The binder covers a patch of a Nudix hydrolase domain-containing protein from Bacillota, where the edge of an N-terminal strand lies beside a C-terminal helix and its tail. The starting design, a 63-residue minibinder, pairs a strand with that edge and sets its second helix against the target's helix.

Target: MKFWLLNHEATIEDLNKFKFSNKKIGVIAHIENNNGEILLQQRGIKSRDENGLYEYIGGKVDPEDSSFKDAIIREIKEEAGSDLKLEVSDSKGIYHCCKNNVNWIFVIYIVKYIEGEIKIMEPDKCQGYKFCKIDDALNSELVTESCKFLIESIRDNILCM

Starting binder: GPHDGPPVFVEFDEDMSIDELEEQFRRGRELLADDPEALEEYDEKAERVLRFLRRRQRRKRAQ

Modelled complex:
């Protein structure tokens, strides 16, 4: 994975600098509660390569999204519950990964969970959620290596907001 | 208006050696030589990346 740290909120102009074929733009969220635990999503049974593994909530930016921040709020509520109260910081980080010949450029958000019930809204894509301590996530064999790298980078203040 | 300083992009790869990263940051500093505010922000972010990857390398050696 390759990363870019920005001194400003990520914009579509920033992402247009990446000249990849078959490029898609996505958003992901590092979500923390007041106890410093992070919310991870267990991937659904339809994902053979990552079935049962935990990772960040995220998804594709849709044409109707008015900003990347609106996209991540929409994705979290669509997947984990419409009644969630969240505080979303400006994103200052971008990463690229190539999956199935698709070049994904993800905008990374740090999100504070305020309140609300975490629900499995898309049971064909998600087996469950858990809040876990950062050290437990980093030591778990059930958390993807890419997610662990992102968790480490945020813990070490790489993505300062 | 003309901008409050150019956008600052600190780039790194998770698998870069420290030597490769330091060389990349040297080149990045050259691109910002004419903008002291941007250079200061670049250096601050670059130093955080260096600390992170050194810490991560130490953890890998302890495993």
């Amino acid at each position: 994975m390759k990363f870019w740290l920005l001194n400003h909120e990520a914009t579509i102009e920033d992402l247009n600098k990446f000249k990849f074929s078959n490029k898609k733009i996505g958003v992901i969220a590092h979500i923390e509660n007041n106890n410093g635990e992070i919310l991870l999503q267990q991937r659904g049974i339809k994902s053979r390569d990552e079935n049962g593994l935990y990772e960040y909530i995220g998804g594709k930016v849709d044409p109707e999204d008015s900003s990347f921040k609106d996209a991540i709020i929409r994705e979290i509520k669509e997947e984990a519950g419409s009644d969630l109260k969240l505080e979303v910081s400006d994103s200052k980080g971008i990463y690229h990964c190539c999956k199935n010949n698709v070049n994904w450029i993800f905008v990374i958000y740090i999100v504070k969970y305020i309140e609300g019930e975490i629900k499995i809204m898309e049971p064909d894509k998600c087996q469950g959620y858990k809040f876990c301590k950062i050290d437990d996530a980093l030591n778990s064999e059930l958390v993807t290596e890419s997610c662990k790298f992102l968790i480490e980078s945020i813990r070490d203040n790489i993505l300062c907001m | 208006g003309p901008h409050d300083g150019p956008p600052v992009f600190v780039e790194f790869d998770e698998d870069m050696s420290i030597d490769e990263l330091e060389e990349q940051f040297r080149r990045g500093r050259e691109l910002l030589a004419d903008d002291p505010e941007a250079l200061e922000e670049y250096d601050e972010k670059a130093e955080r990346v260096l600390r992170f990857l050194r810490r991560r390398q130490r953890r890998k050696r302890a495993q």

All structures and outcomes here are computational predictions, and no binding was measured. Each mutant is made from, and compared with, the best design so far, called the incumbent. Mutations always refer to the binder.

The first mutant combines Phe9Leu and Arg59Lys. Phe9, on the binder's strand, grazes the target's Leu5 and Leu6, while Arg59, on the second helix, forms a salt bridge with target Glu152 near the like-charged Arg155. Scoring places the pair level with the incumbent in predicted binding, so neither is kept. Leu9 makes a backbone hydrogen bond with target Leu5 and meets Leu6 and Asn7, and Lys59 preserves both the attraction and the repulsion.

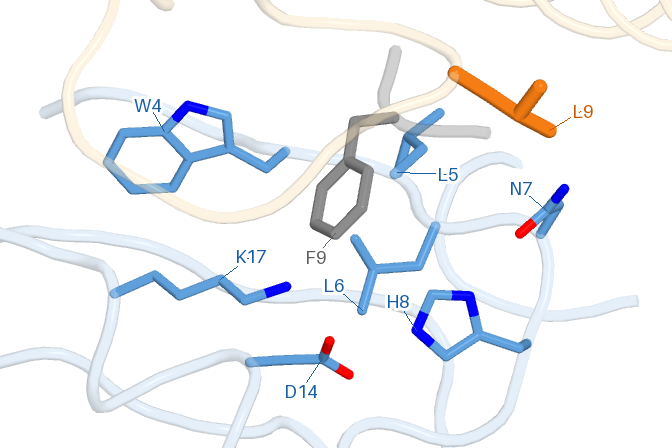
Phe9Leu near target Leu5, Leu6 and Asn7, with the old side chain gray, the new one orange and target residues blue. These views use one predicted model apiece and draw its polar contacts as dashes; the text follows the consensus of the predictions, so the two can differ.

Phe12Gln replaces a strand residue that hydrogen-bonds through its backbone to target Phe3 and rests against Phe3, Leu5, Phe149 and Ile158. In terms of predicted binding, it presumably makes the binder inferior to the incumbent. The mutant cannot be placed reliably, perhaps because a polar amide suits this hydrophobic cluster poorly.

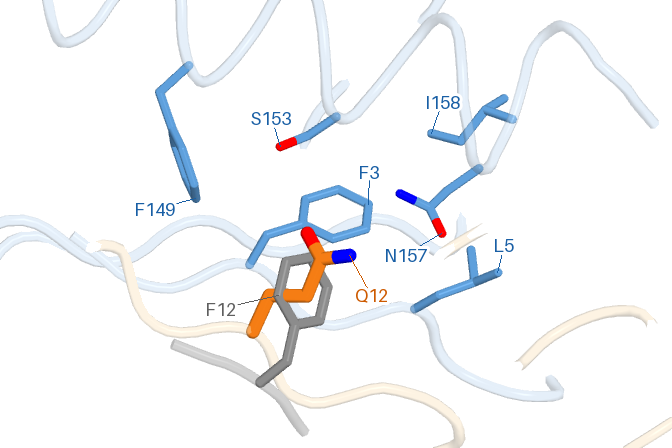
Phe12Gln among target Phe3, Leu5, Phe149 and Ile158.

Glu14Arg and Lys45Met come together. Loop residue Glu14 hydrogen-bonds to the backbone of target Met1 and touches Met1 and Phe149; helical Lys45 leans on target Leu5. My read on the prediction is probably no real difference. Arg14 keeps only the Phe149 contact and Met45 still reaches Leu5, so the bonds to Met1 look dispensable, unless the mutations offset each other.

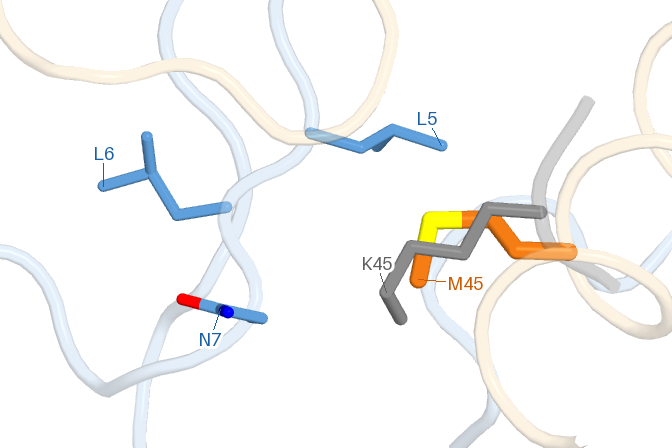
Lys45Met beside target Leu5, Leu6 and Asn7.

Arg48Lys alters a helix residue that hydrogen-bonds to the backbone of target Asn157. The mutant's computed binding ranks alongside the incumbent's. Lys48 only brushes target Asn157 and Ile158, and binder Phe12 loses touch with target Phe149, suggesting that the hydrogen bond contributes little.

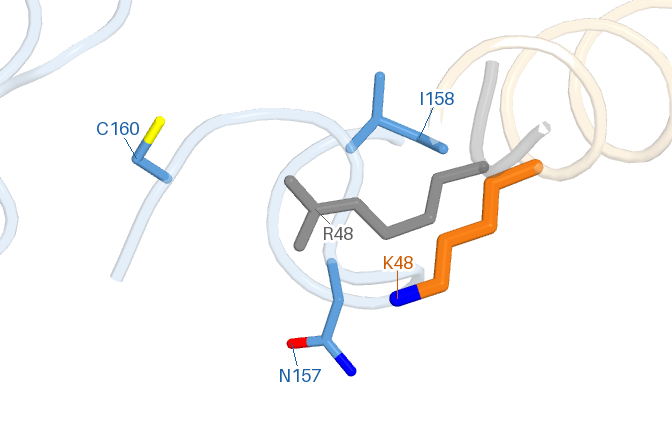
Arg48Lys near target Asn157 and Ile158.

Glu11Trp changes a strand residue that contacts target Lys2 through a salt bridge and Trp4 through a hydrogen bond. For modelled binding, it presumably leaves the binder on par with the incumbent. Trp11 lies against target Trp4 and binder Asp13 now touches Lys2, while binder Phe12 and Lys45 leave target Leu5. Aromatic contact may make up for the lost polar bonds.

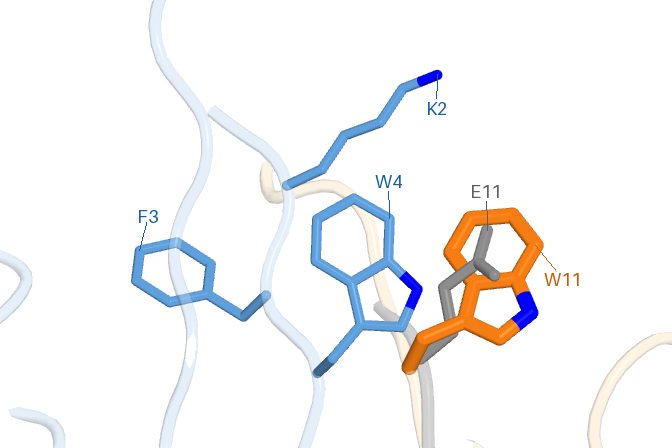
Glu11Trp beside target Lys2, Phe3 and Trp4.

Glu41Lys reverses the charge of a helix residue that just skims target Asn7. I read the prediction as probably no change in affinity. Lys41 makes no lasting contact, as might be expected at the fringe of the interface.

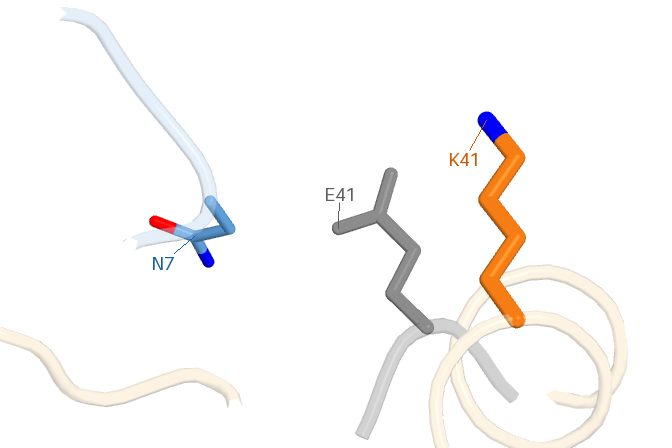
Glu41Lys near target Asn7.

Phe52His changes a helix residue nestled among target Phe149, Glu152, Ser153, Asp156 and Ile158. Scoring puts its predicted binding below the incumbent's. No dependable arrangement emerges; the smaller, more polar ring probably fills this site less well.

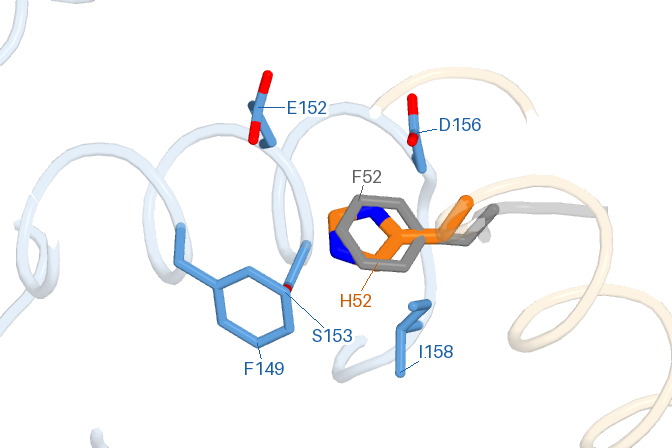
Phe52His among target Phe149, Glu152, Ser153, Asp156 and Ile158.

Phe52Asp puts a carboxylate in place of the same ring. As far as predicted binding goes, it presumably leaves the binder inferior to the incumbent. The placement is again uncertain. Loss of hydrophobic bulk would explain both results, and aspartate may also be repelled by target Glu152 and Asp156.

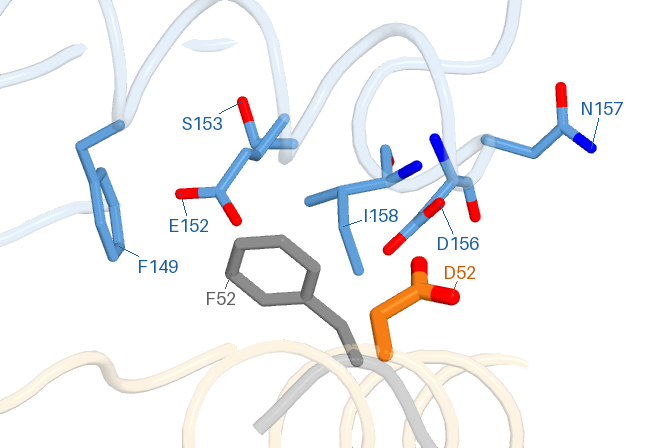
Phe52Asp laid onto the earlier design's pose, near target Phe149, Glu152, Asp156 and Ile158.

Arg59Lys now appears alone, at the residue paired with target Glu152 and close to Arg155. My read is probably no real difference in computed affinity. Lys59 keeps the salt bridge and avoids Arg155, while binder Lys45 slips off target Leu5. Either positive side chain seems to serve.

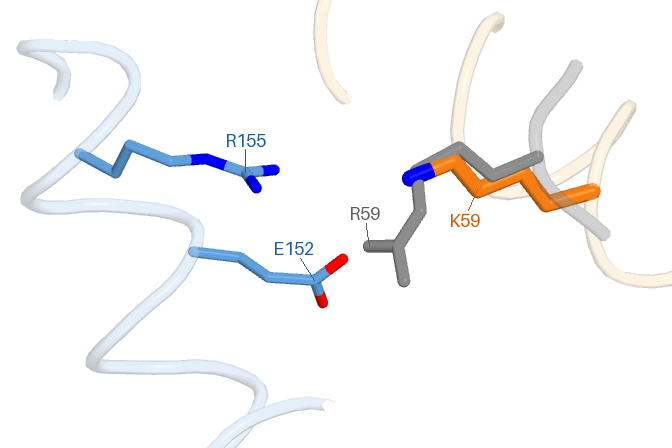
Arg59Lys near target Glu152 and Arg155.

Phe12Val shrinks the side chain facing target Phe3, Leu5, Phe149 and Ile158. Scoring places it above the incumbent in predicted binding, and it becomes the new incumbent. Val12 retains only its backbone bond and contact with Phe3, while binder Asp13 gains a salt bridge to target Lys2. Unlike glutamine, valine keeps the position nonpolar, and it favors strands; it may also fit more easily than the bulky ring.

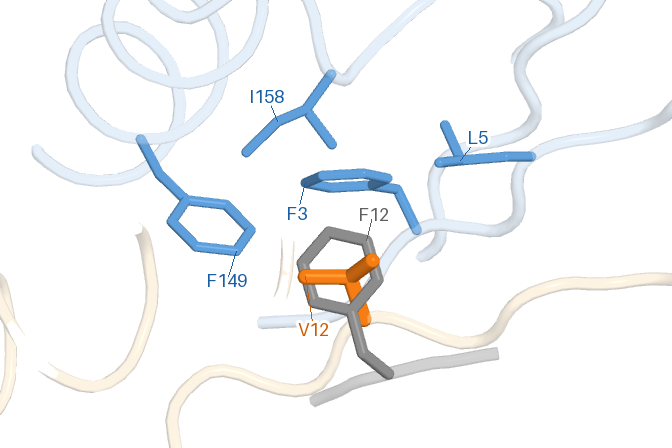
Phe12Val among target Phe3, Leu5, Phe149 and Ile158.

Phe9Tyr adds a hydroxyl to a ring that, in this incumbent, touches target Leu6 and Asp14. In terms of predicted binding, it presumably makes the binder the inferior of the two. Tyr9 hydrogen-bonds to target Trp4 and contacts Trp4 and Leu6, leaving Asp14. Since leucine was tolerated in a double mutant, the hydroxyl may be awkward to accommodate, though the contacts show no clear penalty.

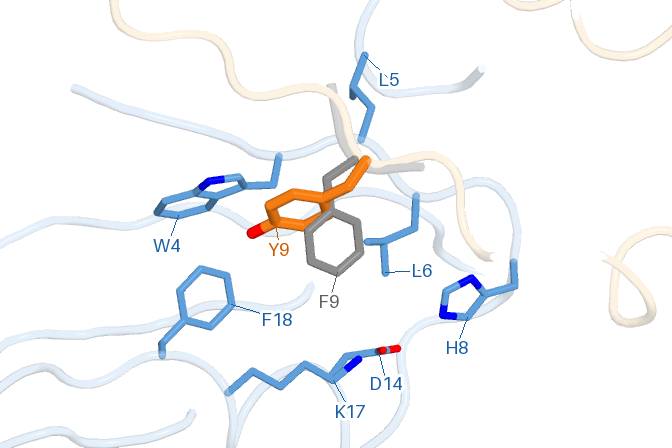
Phe9Tyr near target Trp4, Leu6 and Asp14.

Arg56Tyr replaces a helix residue that lies against target Phe149 and forms a salt bridge with Glu152. My read on the prediction is probably a large gain in affinity, and the mutant takes over as incumbent. Tyr56 stays against both residues and hydrogen-bonds to target Glu145. Binder Lys45 reaches target Met161, Arg51 pairs with Asp156 and Arg55 meets Arg155, although the binder's Asp13 salt bridge and its Phe9 contact with Leu6 lapse. The ring may seat the helix better alongside Val12.

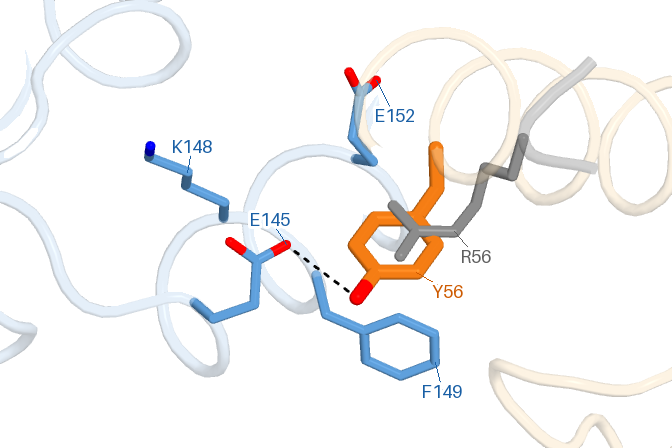
Arg56Tyr beside target Glu145, Phe149 and Glu152.

Val10Ile enlarges a strand residue that meets target Leu5 through both a backbone hydrogen bond and its side chain. Its computed binding falls far below the incumbent's. Ile10 keeps both interactions and some contacts return nearby, but binder Arg51 loses its salt bridge to target Asp156, and Arg55 its links to Glu152 and Arg155. The extra carbon may nudge the helix away, though the local contacts do not explain so large a drop.

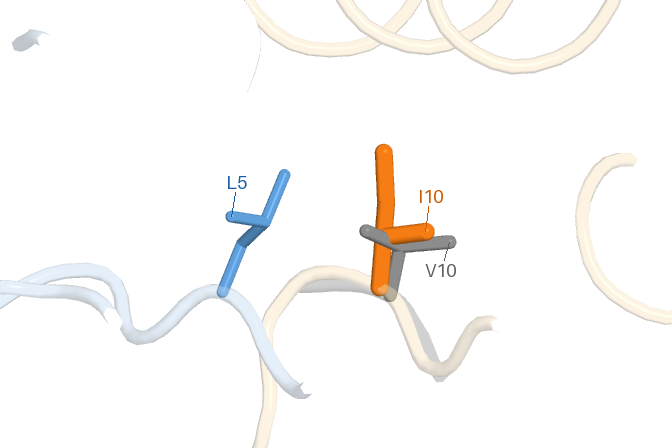
Val10Ile against target Leu5.

Arg48Gln and Arg55Ile remove positive charges from the helix. Arg48 rests on target Asp156 and Met161, while Arg55 forms salt bridges with Glu152 and Asp156 and lies against Arg155. For predicted binding, the pair presumably leaves the binder far inferior to the incumbent. Gln48 merely grazes target Asn157 and Ile158, Ile55 holds no consistent contact, and the binder shifts, pulling its Pro6 off target Asp14, Lys17 and Phe18. Lost attraction to the acidic patch is a plausible cause, but neither mutation can be singled out.

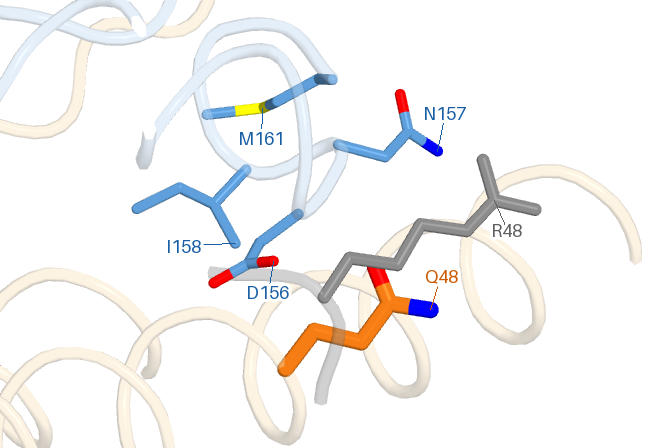
Arg48Gln near target Asp156, Asn157, Ile158 and Met161.

Val12Met comes with Tyr56Arg. Val12 contacts only target Phe3, while Tyr56 hydrogen-bonds to Glu145 and lies against Phe149 and Glu152. I read the prediction as a probable gain in affinity, making this the incumbent. Met12 keeps Phe3 and extends to target Phe149, and Arg56 forms salt bridges with both Glu145 and Glu152 while still covering Phe149. Binder Glu14 gives up its hydrogen bonds to target Met1. Flexible methionine may fill the hydrophobic cluster without crowding it, though this comparison cannot divide the credit.

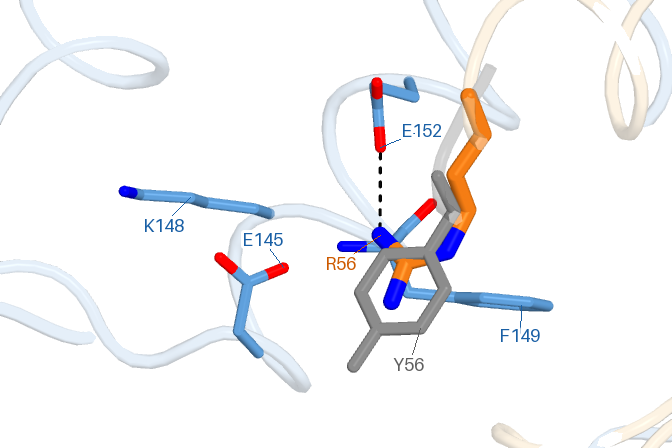
Tyr56Arg beside target Glu145, Phe149 and Glu152.

Glu11Arg reverses the charge that pairs with target Lys2, at a residue also hydrogen-bonded to Trp4. Scoring places its predicted binding far below the incumbent's. The model finds no trustworthy placement. Neutral tryptophan was tolerated in the starting design, so repulsion from Lys2 is a likelier cause than the missing salt bridge alone.

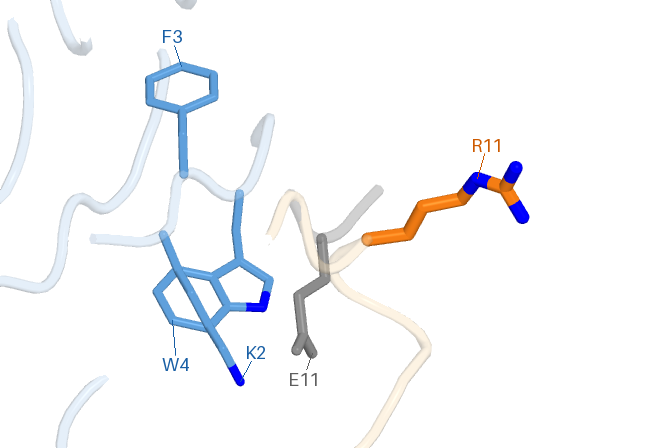
Glu11Arg beside target Lys2, Phe3 and Trp4.

The best design overall is the mutant carrying Met12 and the restored Arg56: GPHDGPPVFVEMDEDMSIDELEEQFRRGRELLADDPEALEEYDEKAERVLRFLRRRQRRKRAQ

Its interface is confidently modelled, and its predicted binding is far better than the starting design's. Because position 56 has reverted, the only net mutation is Phe12Met, which therefore accounts for that difference. Met12 has not been tried with Tyr56.

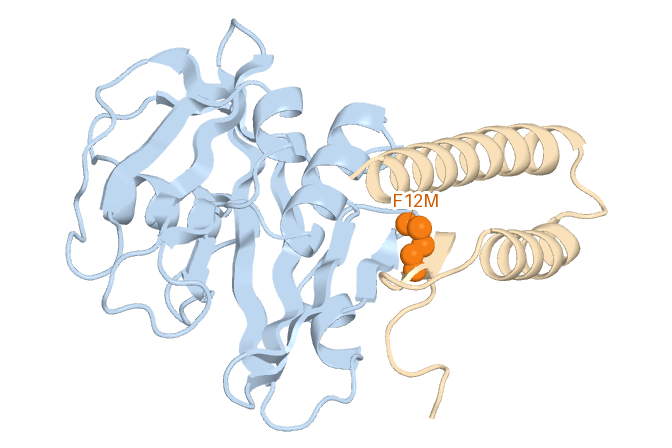
The final complex, with the target pale blue, the binder pale orange and the side chain that differs from the start as orange spheres.

The predictions favor a binder whose strand pairs with the backbone of target Phe3 and Leu5 while its helix covers Phe149 and Ile158. On the strand, they prefer a nonpolar side chain at binder position 12, with methionine best and valine ahead of phenylalanine, and they disfavor glutamine. Position 10 does much better with valine than isoleucine. Position 9 accepts phenylalanine and apparently leucine, but fares worse with tyrosine. Position 11, facing target Lys2 and Trp4, takes glutamate or tryptophan, and arginine is best avoided there.

On the helix, the predictions favor Phe52 over histidine or aspartate, backed by positive residues facing target Glu145, Glu152 and Asp156. Binder position 56 benefits from a side chain that covers Phe149 and reaches Glu145, as tyrosine does alongside Val12 and arginine alongside Met12. Lysine can stand in at 48 or 59, but removing the charges at 48 and 55 together is predicted to be costly. Binder positions 14, 41 and 45 appear more forgiving, on the few substitutions tried.